# Mutating a nanobody against ribosomal protein bS18

The target is small ribosomal subunit protein bS18: MARERDSKGKGKGKGKAKSKGVKKKYCKLCLEKVMFVDYKDEKRLGRFVTDRGKIVPRRVSGTCSMHQKQLTTAIKRARVLALLPFTSDFYR

The starting binder is a nanobody, numbered sequentially along its chain: EVQLVESGGGVVQPGGSLRLSCVASRIDDDYSLMAWYRQTPGNQRDWLATIYNEDDIDYADSVKGRFTVSRDNAKNTVYLQMNSLRPEDTALYYCRDKLDDYWGQGTLVTVSS

Computed backbone of the complex, before any changes:
Amino acid sequence: MARERDSKGKGKGKGKAKSKGVKKKYCKLCLEKVMFVDYKDEKRLGRFVTDRGKIVPRRVSGTCSMHQKQLTTAIKRARVLALLPFTSDFYR
Amino acid sequence: EVQLVESGGGVVQPGGSLRLSCVASRIDDDYSLMAWYRQTPGNQRDWLATIYNEDDIDYADSVKGRFTVSRDNAKNTVYLQMNSLRPEDTALYYCRDKLDDYWGQGTLVTVSS
């Protein structure tokens, strides 16, 4: 009868049962068996950078903490290197 | 294993509306970064919008206000509602699962009087 009842629970249960139908994101890089994220792998890195150039956060991608740290390091390194190769064409 | 199928394209008059659909055939219905792009012959694909989750959608300036993205998780479907269509919107429209780097085959939208 209380169809209008809002859930007042915080949604935090002690029993985080994995078989409870929780829609869990899986780390894509773990599924692909990636051991190390290579900053030269532009295609892989581009999957984790938005079209506005921001790094995709773990809450969105489901990336595990290990791979997220590797992604962040690799993306930041790739950004620096792209700037460095661009310096030779500004002569006018 | 993951396949994306766009549909809903067709011929429409200027000022008209169309709703495109992108159905994902995943076994595991986790979140993904779904995005829409379009391409005209001889040009690179243009980004249109990305849905990060139901409350977080980013639109390109060129379509903001005319195009709206929505998602139906029960159907594994992302929609692109296109309003106030112009001849310049004529293109092949693609959806993409960005995290898995899959593209659909595209659905053609023609805006012509």
């Amino acid at each position: 009868m209380a169809r209008e009842r809002d859930s007042k629970g915080k949604g935090k249960g002690k029993g985080k049962a994995k078989s409870k139908g929780v829609k869990k994101k899986y780390c894509k890089l773990c599924l692909e068996k990636v051991m190390f994220v290579d900053y030269k792998d532009e295609k892989r890195l581009g999957r984790f950078v938005t079209d506005r150039g921001k790094i995709v956060p773990r809450r969105v991608s489901g990336t595990c903490s290990m791979h997220q740290k590797q992604l962040t390091t690799a993306i930041k390194r790739a950004r620096v290197l792209a700037l460095l190769p661009f310096t030779s064409d500004f002569y006018r | 294993e993951v396949q994306l199928v766009e549909s809903g394209g067709g011929v429409v008059q200027p000022g008209g509306s169309l709703r495109l659909s992108c159905v994902a055939s995943r076994i595991d219905d986790d979140y993904s970064l779904m995005a829409w792009y379009r391409q005209t012959p001889g040009n690179q694909r243009d980004w249109l919008a990305t849905i990060y989750n139901e409350d977080d959608i980013d639109y390109a300036d060129s379509v903001k206000g005319r195009f709206t993205v929505s998602r139906d998780n029960a159907k594994n479907t992302v929609y692109l509602q296109m309003n106030s269509l112009r001849p310049e919107d004529t293109a092949l429209y693609y959806c993409r699962d960005k995290l898995d780097d899959y593209w659909g085959q595209g659905t053609l939208v023609t805006v012509s009087s």

All structures and outcomes here are computed predictions, and none has been tested by experiment.

1. Introduced into this binder, K to E at position 98 is a large setback for predicted binding. In the starting design, this CDR3 lysine forms a salt bridge with target D51, hydrogen bonds to the backbone of target V49 and lies against target R47 and T50. With glutamate, no reliable binding pose emerges. A likely reason is that a negative charge now faces the negative D51, with no hydrogen bond donor on the side chain.

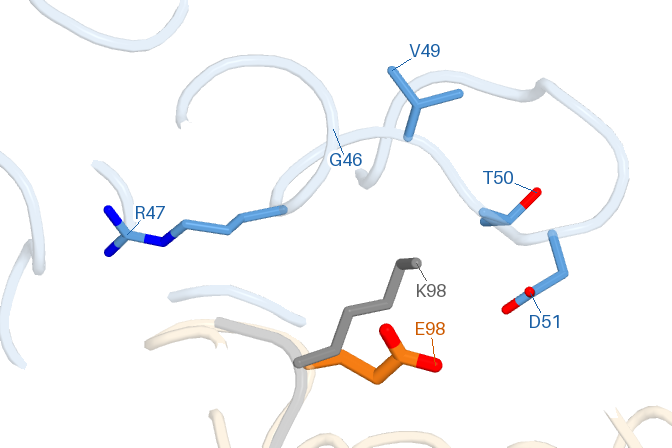
K to E at position 98 is laid onto the earlier pose near target R47, V49, T50 and D51, with the old side chain gray, the new one orange and target residues blue. Here and below, any dashes link polar atoms that lie close in one sampled model; the text goes by what most predictions agree on, which may be fewer bonds.

2. Binding is evaluated for D to Y at position 58, which is predicted to hurt it. The CDR2 aspartate rests against target R52 and forms a salt bridge with it, whereas tyrosine only grazes that arginine. The binder shifts, and among other changes its W47 also loses contact with R52. An aromatic ring seems a poor substitute for the charge pair, and the starting design remains the running best.

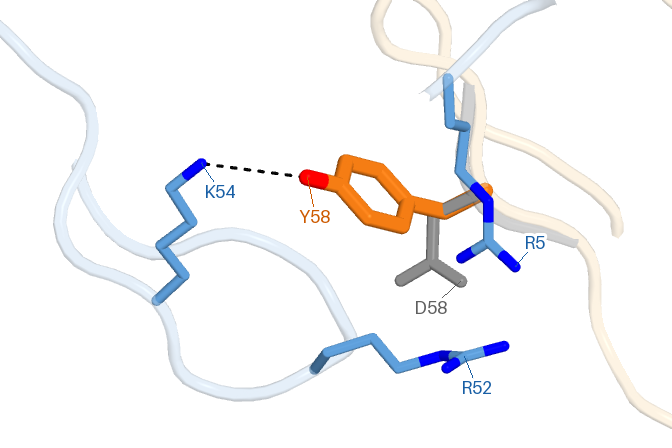
D to Y at position 58 is shown near target R52 and K54, with the old binder laid onto the new pose.

3. Here D to N at position 100 raises predicted binding. The CDR3 aspartate has a salt bridge with target K28, while the neutral asparagine only brushes target K28 and R47. Elsewhere, binder Y37 and W103 gain contact with target Y91, and binder N76 gains a hydrogen bond to target K23. The local contacts do not explain the improvement, but they show that a modelled salt bridge can be dispensable. N100 is carried forward.

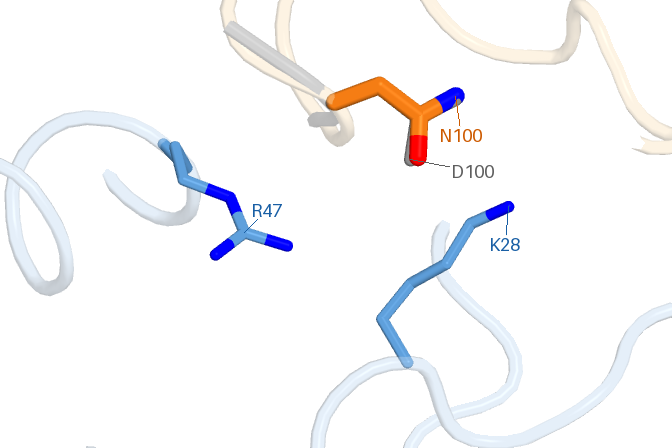
D to N at position 100 is shown beside target K28 and R47.

4. With Y to Q at position 52 and L to V at position 99, the binder is predicted to fall far short of the running best. In CDR2, glutamine keeps the tyrosine's contact with target V60 but loses target T50. In CDR3, valine retains the leucine's contacts with target F48 and S61 and its backbone hydrogen bond to target R47, and adds target K28. The pose shifts, and binder K98 also loses contact with T50. Both mutations reduce nonpolar surface, which may matter near V60 and F48, but their effects cannot be separated.

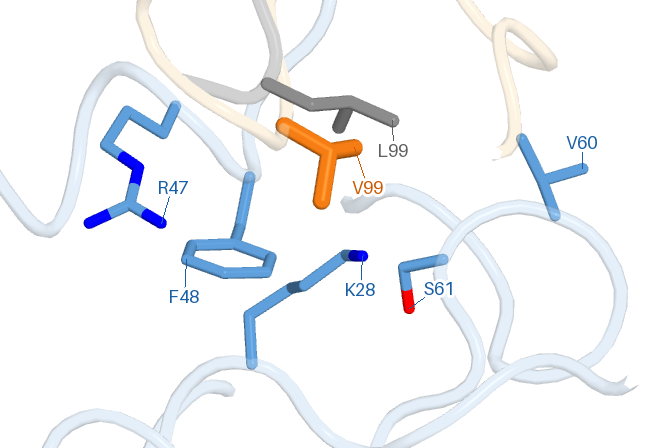
L to V at position 99 is shown among target K28, R47, F48, V60 and S61.

5. Introduced into the binder that now carries N100, K to E at position 98 is again a large predicted setback. Here the lysine hydrogen bonds to the backbone of target G46 and V49, touches target T50 and pairs with target D51. Glutamate leaves the binder without a dependable pose. The repeat supports the inference that this spot, lined with an acid and backbone groups, disfavors negative charge.

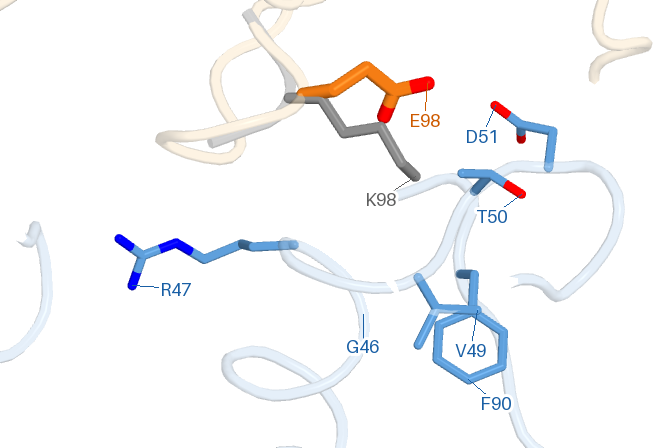
K to E at position 98 is laid onto the earlier pose near target G46, V49, T50 and D51.

6. Binding is evaluated for L to P at position 99 with N to D at position 100, a pair predicted to hurt it badly. Leucine's contacts with target R47, F48 and S61 give way to a complex that cannot be placed with confidence. The starting design holds a pose with D100, so suspicion falls on proline, which constrains the loop, lacks a backbone NH and has less reach than leucine.

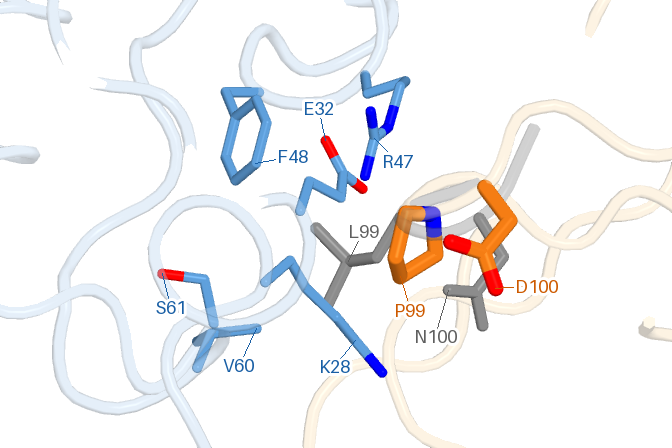
L to P at position 99 and N to D at position 100 are laid onto the earlier pose near target K28, R47, F48 and S61.

7. Here D to W at position 28 and L to M at position 99 together lower predicted binding sharply. Binder position 28, in CDR1, has no lasting target contact with either side chain. Methionine keeps leucine's contacts and adds target K28, but the binder loses the contacts of its Y37, N76 and K98 with target Y91, K23 and T50, respectively. Flexible methionine may fit less well, or tryptophan may disturb CDR1; this design cannot tell the two apart.

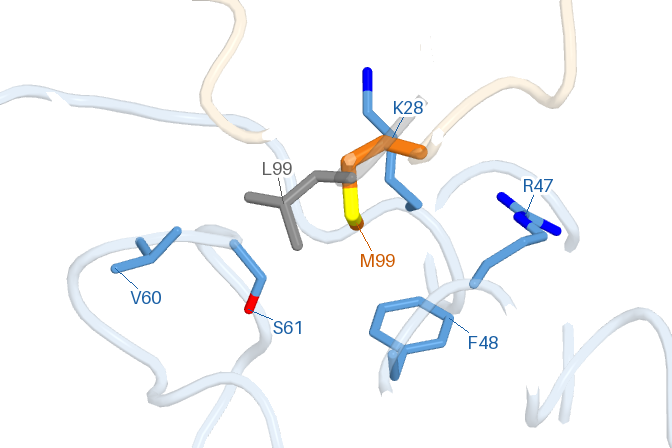
L to M at position 99 is shown among target K28, R47, F48, V60 and S61.

8. Assessed with L to D at position 99 and D to W at position 101, the binder is predicted to underperform the running best by a wide margin. Beforehand, binder L99 sits against target F48 and S61, and its CDR3 neighbor D101 against target R47. Afterward, no pose is trustworthy. Placing a charge against F48 could be costly, as could trading an acid beside R47 for a bulky ring.

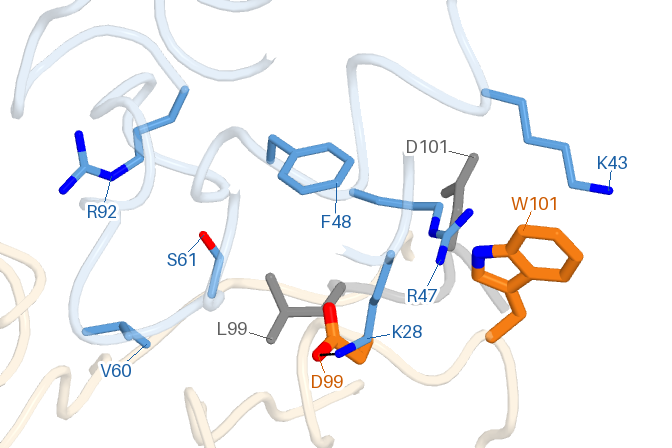
L to D at position 99 and D to W at position 101 are shown near target K43, R47, F48 and S61.

9. Introduced together, R to N at position 96 and K to V at position 98 are a severe setback for predicted binding. Binder R96, in CDR3, only skims target F90, Y91 and R92, while binder K98 holds target D51 and the nearby backbone. The mutant has no settled pose. Valine cannot make the lysine's polar bonds, which is a plausible cause, although losing R96 may contribute.

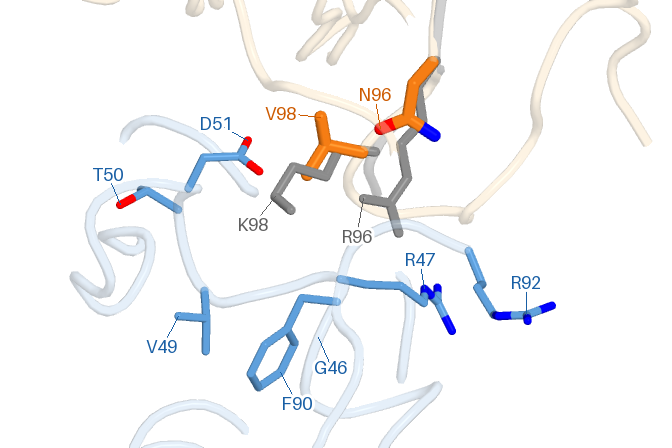
R to N at position 96 and K to V at position 98 are laid onto the earlier pose near target V49, D51, F90 and R92.

10. Binding is evaluated for L to Y at position 99, which hurts it greatly in the prediction. Leucine fits against target F48 and S61, but with tyrosine no convincing complex forms. Because this mutation comes alone, it shows directly that position 99 is sensitive, perhaps because the site cannot accommodate a long, rigid ring. The running best still differs from the start only by N100.

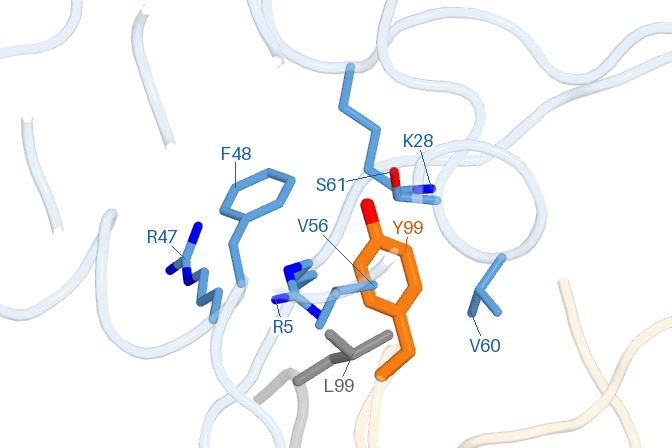
L to Y at position 99 is shown among target R47, F48, V56, V60 and S61.

11. Here Y to I at position 52 and I to T at position 57, both in CDR2, raise predicted binding. Isoleucine gives up the tyrosine's contact with target T50 and stays on target V60, a natural partner for an aliphatic side chain. Binder position 57 has no stable target contact before or after. The pose shifts, bringing binder N100 against target K28 while a few contacts elsewhere lapse. Neither mutation can take the credit alone, and both are carried forward.

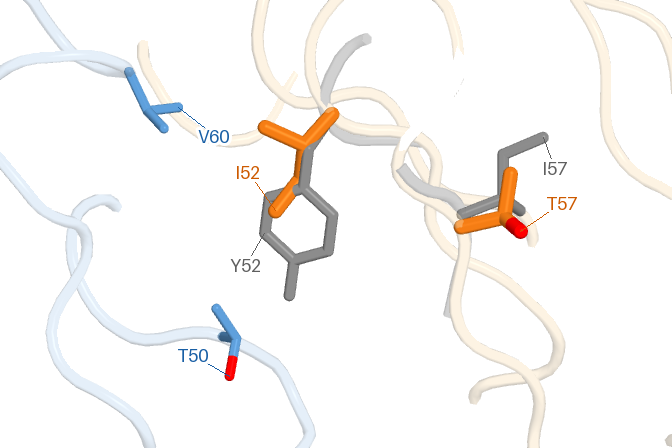
Y to I at position 52 and I to T at position 57 are shown with target T50 and V60.

12. Assessed with L to F at position 33 and K to Y at position 98, the binder is predicted to outperform the running best. In CDR1, leucine hardly reaches target R47 and V56, whereas phenylalanine lies against target F48, V49, T50 and V56. Tyrosine replaces the lysine's salt bridge to target D51 with a hydrogen bond, drops the bond to the V49 backbone and leans on target R47. As the pose shifts, binder D30 gains a salt bridge to target K25, and binder W47 and N100 gain hydrogen bonds to target D51 and K28, respectively. The pair may succeed by covering more nonpolar surface while still satisfying D51. Both mutations are kept.

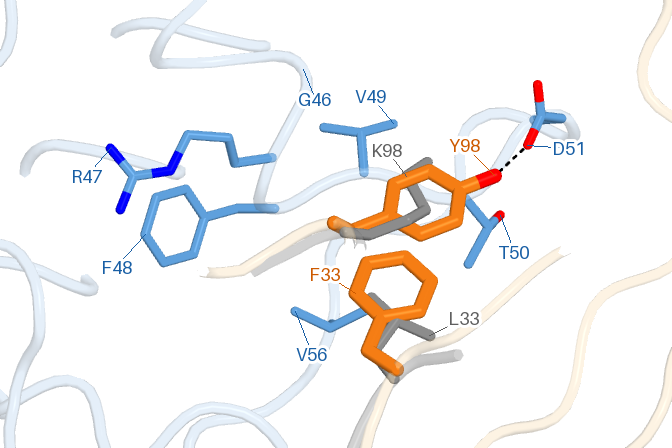
L to F at position 33 and K to Y at position 98 are shown with target R47, F48, V49, T50, D51 and V56.

13. Introduced into this binder, F to W at position 33 and E to D at position 54 are a major predicted setback. Binder F33 nestles among target F48, V49, T50 and V56, while binder E54, in CDR2, has no persistent contact. The mutant cannot be positioned reliably. Tryptophan may be too large for the space that phenylalanine fills, though an effect of D54 on its loop is not excluded.

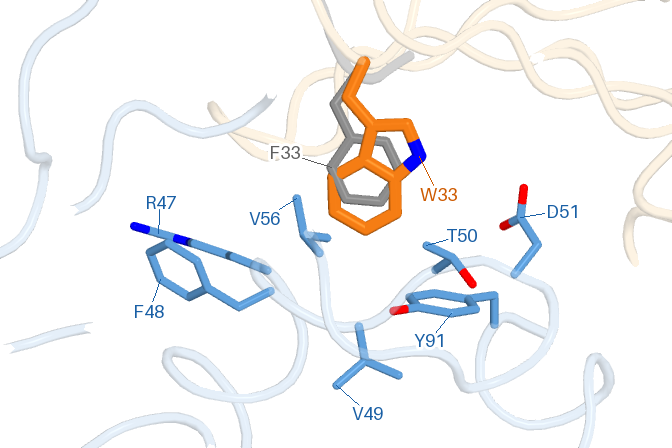
F to W at position 33 is shown among target F48, V49, T50 and V56.

14. Binding is evaluated for Y to L at position 31, which is predicted neither to help nor to hurt appreciably. Neither side chain at this CDR1 position engages the target steadily, which probably explains the tolerance. Binder I27 loses a backbone hydrogen bond to target K23, and binder D30 no longer lies against target K25, at no evident cost. The running best keeps Y31.

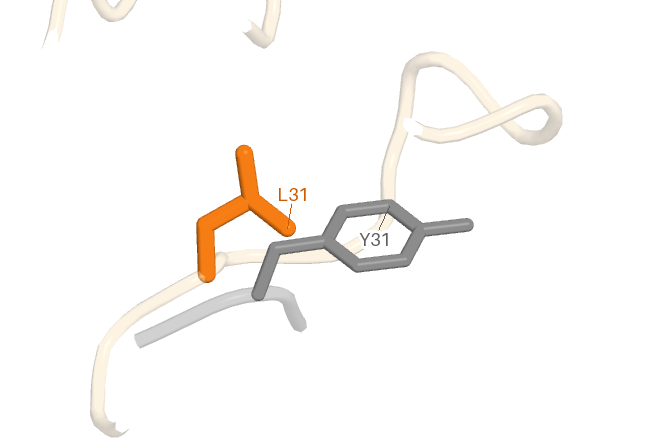
Y to L at position 31 is shown, with no target residue near enough to be drawn.

15. Here Y to I at position 98 lowers predicted binding steeply. Tyrosine rests on target R47 and hydrogen bonds to target D51, while isoleucine yields no credible pose. This fits every variant at the position: lysine and tyrosine can donate a hydrogen bond to D51, whereas the side chains of glutamate, valine and isoleucine cannot. A donor with enough reach appears to matter more than positive charge.

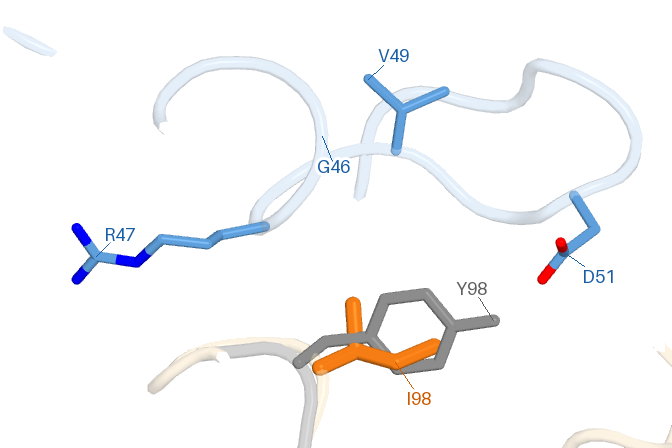
Y to I at position 98 is laid onto the earlier pose near target G46, R47, V49 and D51.

16. Assessed with I to L at position 52, the binder is predicted to perform much like the running best. Both isomers sit against target V60, suggesting that the exact branching matters little. Binder D30, S32 and F33 gain contacts with target K23, V60 and R47, respectively, while S32 loses its hydrogen bond to target K25. I52 stays.

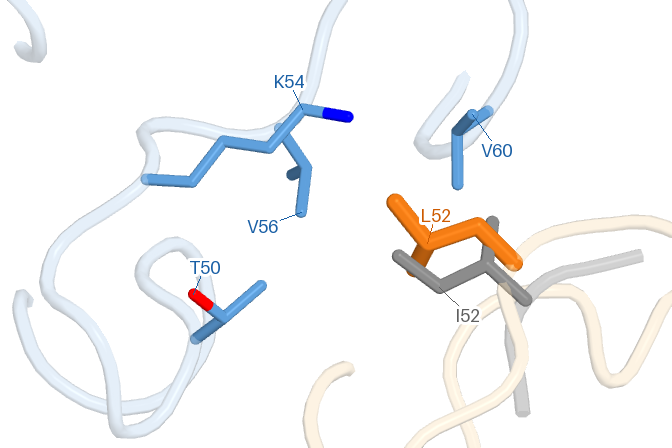
I to L at position 52 is shown near target T50, K54, V56 and V60.

The overall best is design 12, which carries L to F at position 33, Y to I at position 52, I to T at position 57, K to Y at position 98 and D to N at position 100. It is predicted to bind far better than the start, with moderate confidence in the modelled interface.

Its sequence is: EVQLVESGGGVVQPGGSLRLSCVASRIDDDYSFMAWYRQTPGNQRDWLATIINEDDTDYADSVKGRFTVSRDNAKNTVYLQMNSLRPEDTALYYCRDYLNDYWGQGTLVTVSS

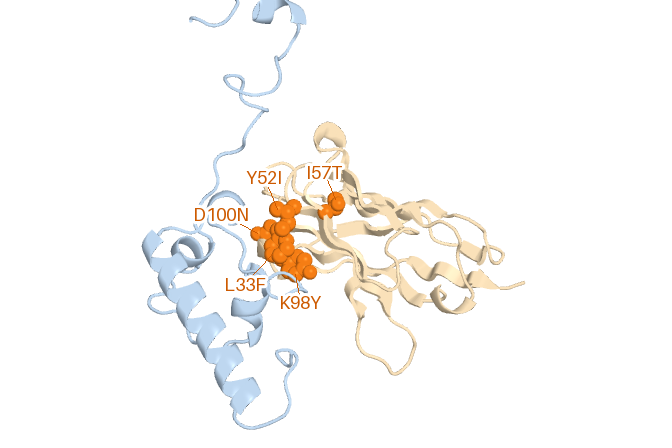
The whole final complex is shown with the target pale blue, the binder pale orange and the side chains that differ from the start as orange spheres.

For this target, the predictions favor a binder that grips the stretch from target R47 to R52 and the nearby V56, V60 and S61. Target D51 is best met by hydrogen bond donors: tyrosine or lysine at binder position 98, supported by framework Y37 and W47. Target R52 favors the acidic binder D58 over tyrosine. The nonpolar surface suits phenylalanine at binder position 33, leucine at 99, and isoleucine or leucine at 52, although F33 and I52 each arrive with a second mutation. Around this core, binder D30 and D101 pair with target K25 and K43, while neutral asparagine is preferred to aspartate at position 100, beside target K28.

The predictions disfavor an acidic or purely aliphatic side chain at binder position 98 and tyrosine at 99. On the less direct evidence of paired mutations, they also argue against tryptophan at 33, glutamine at 52, and valine, methionine, proline or aspartate in place of L99.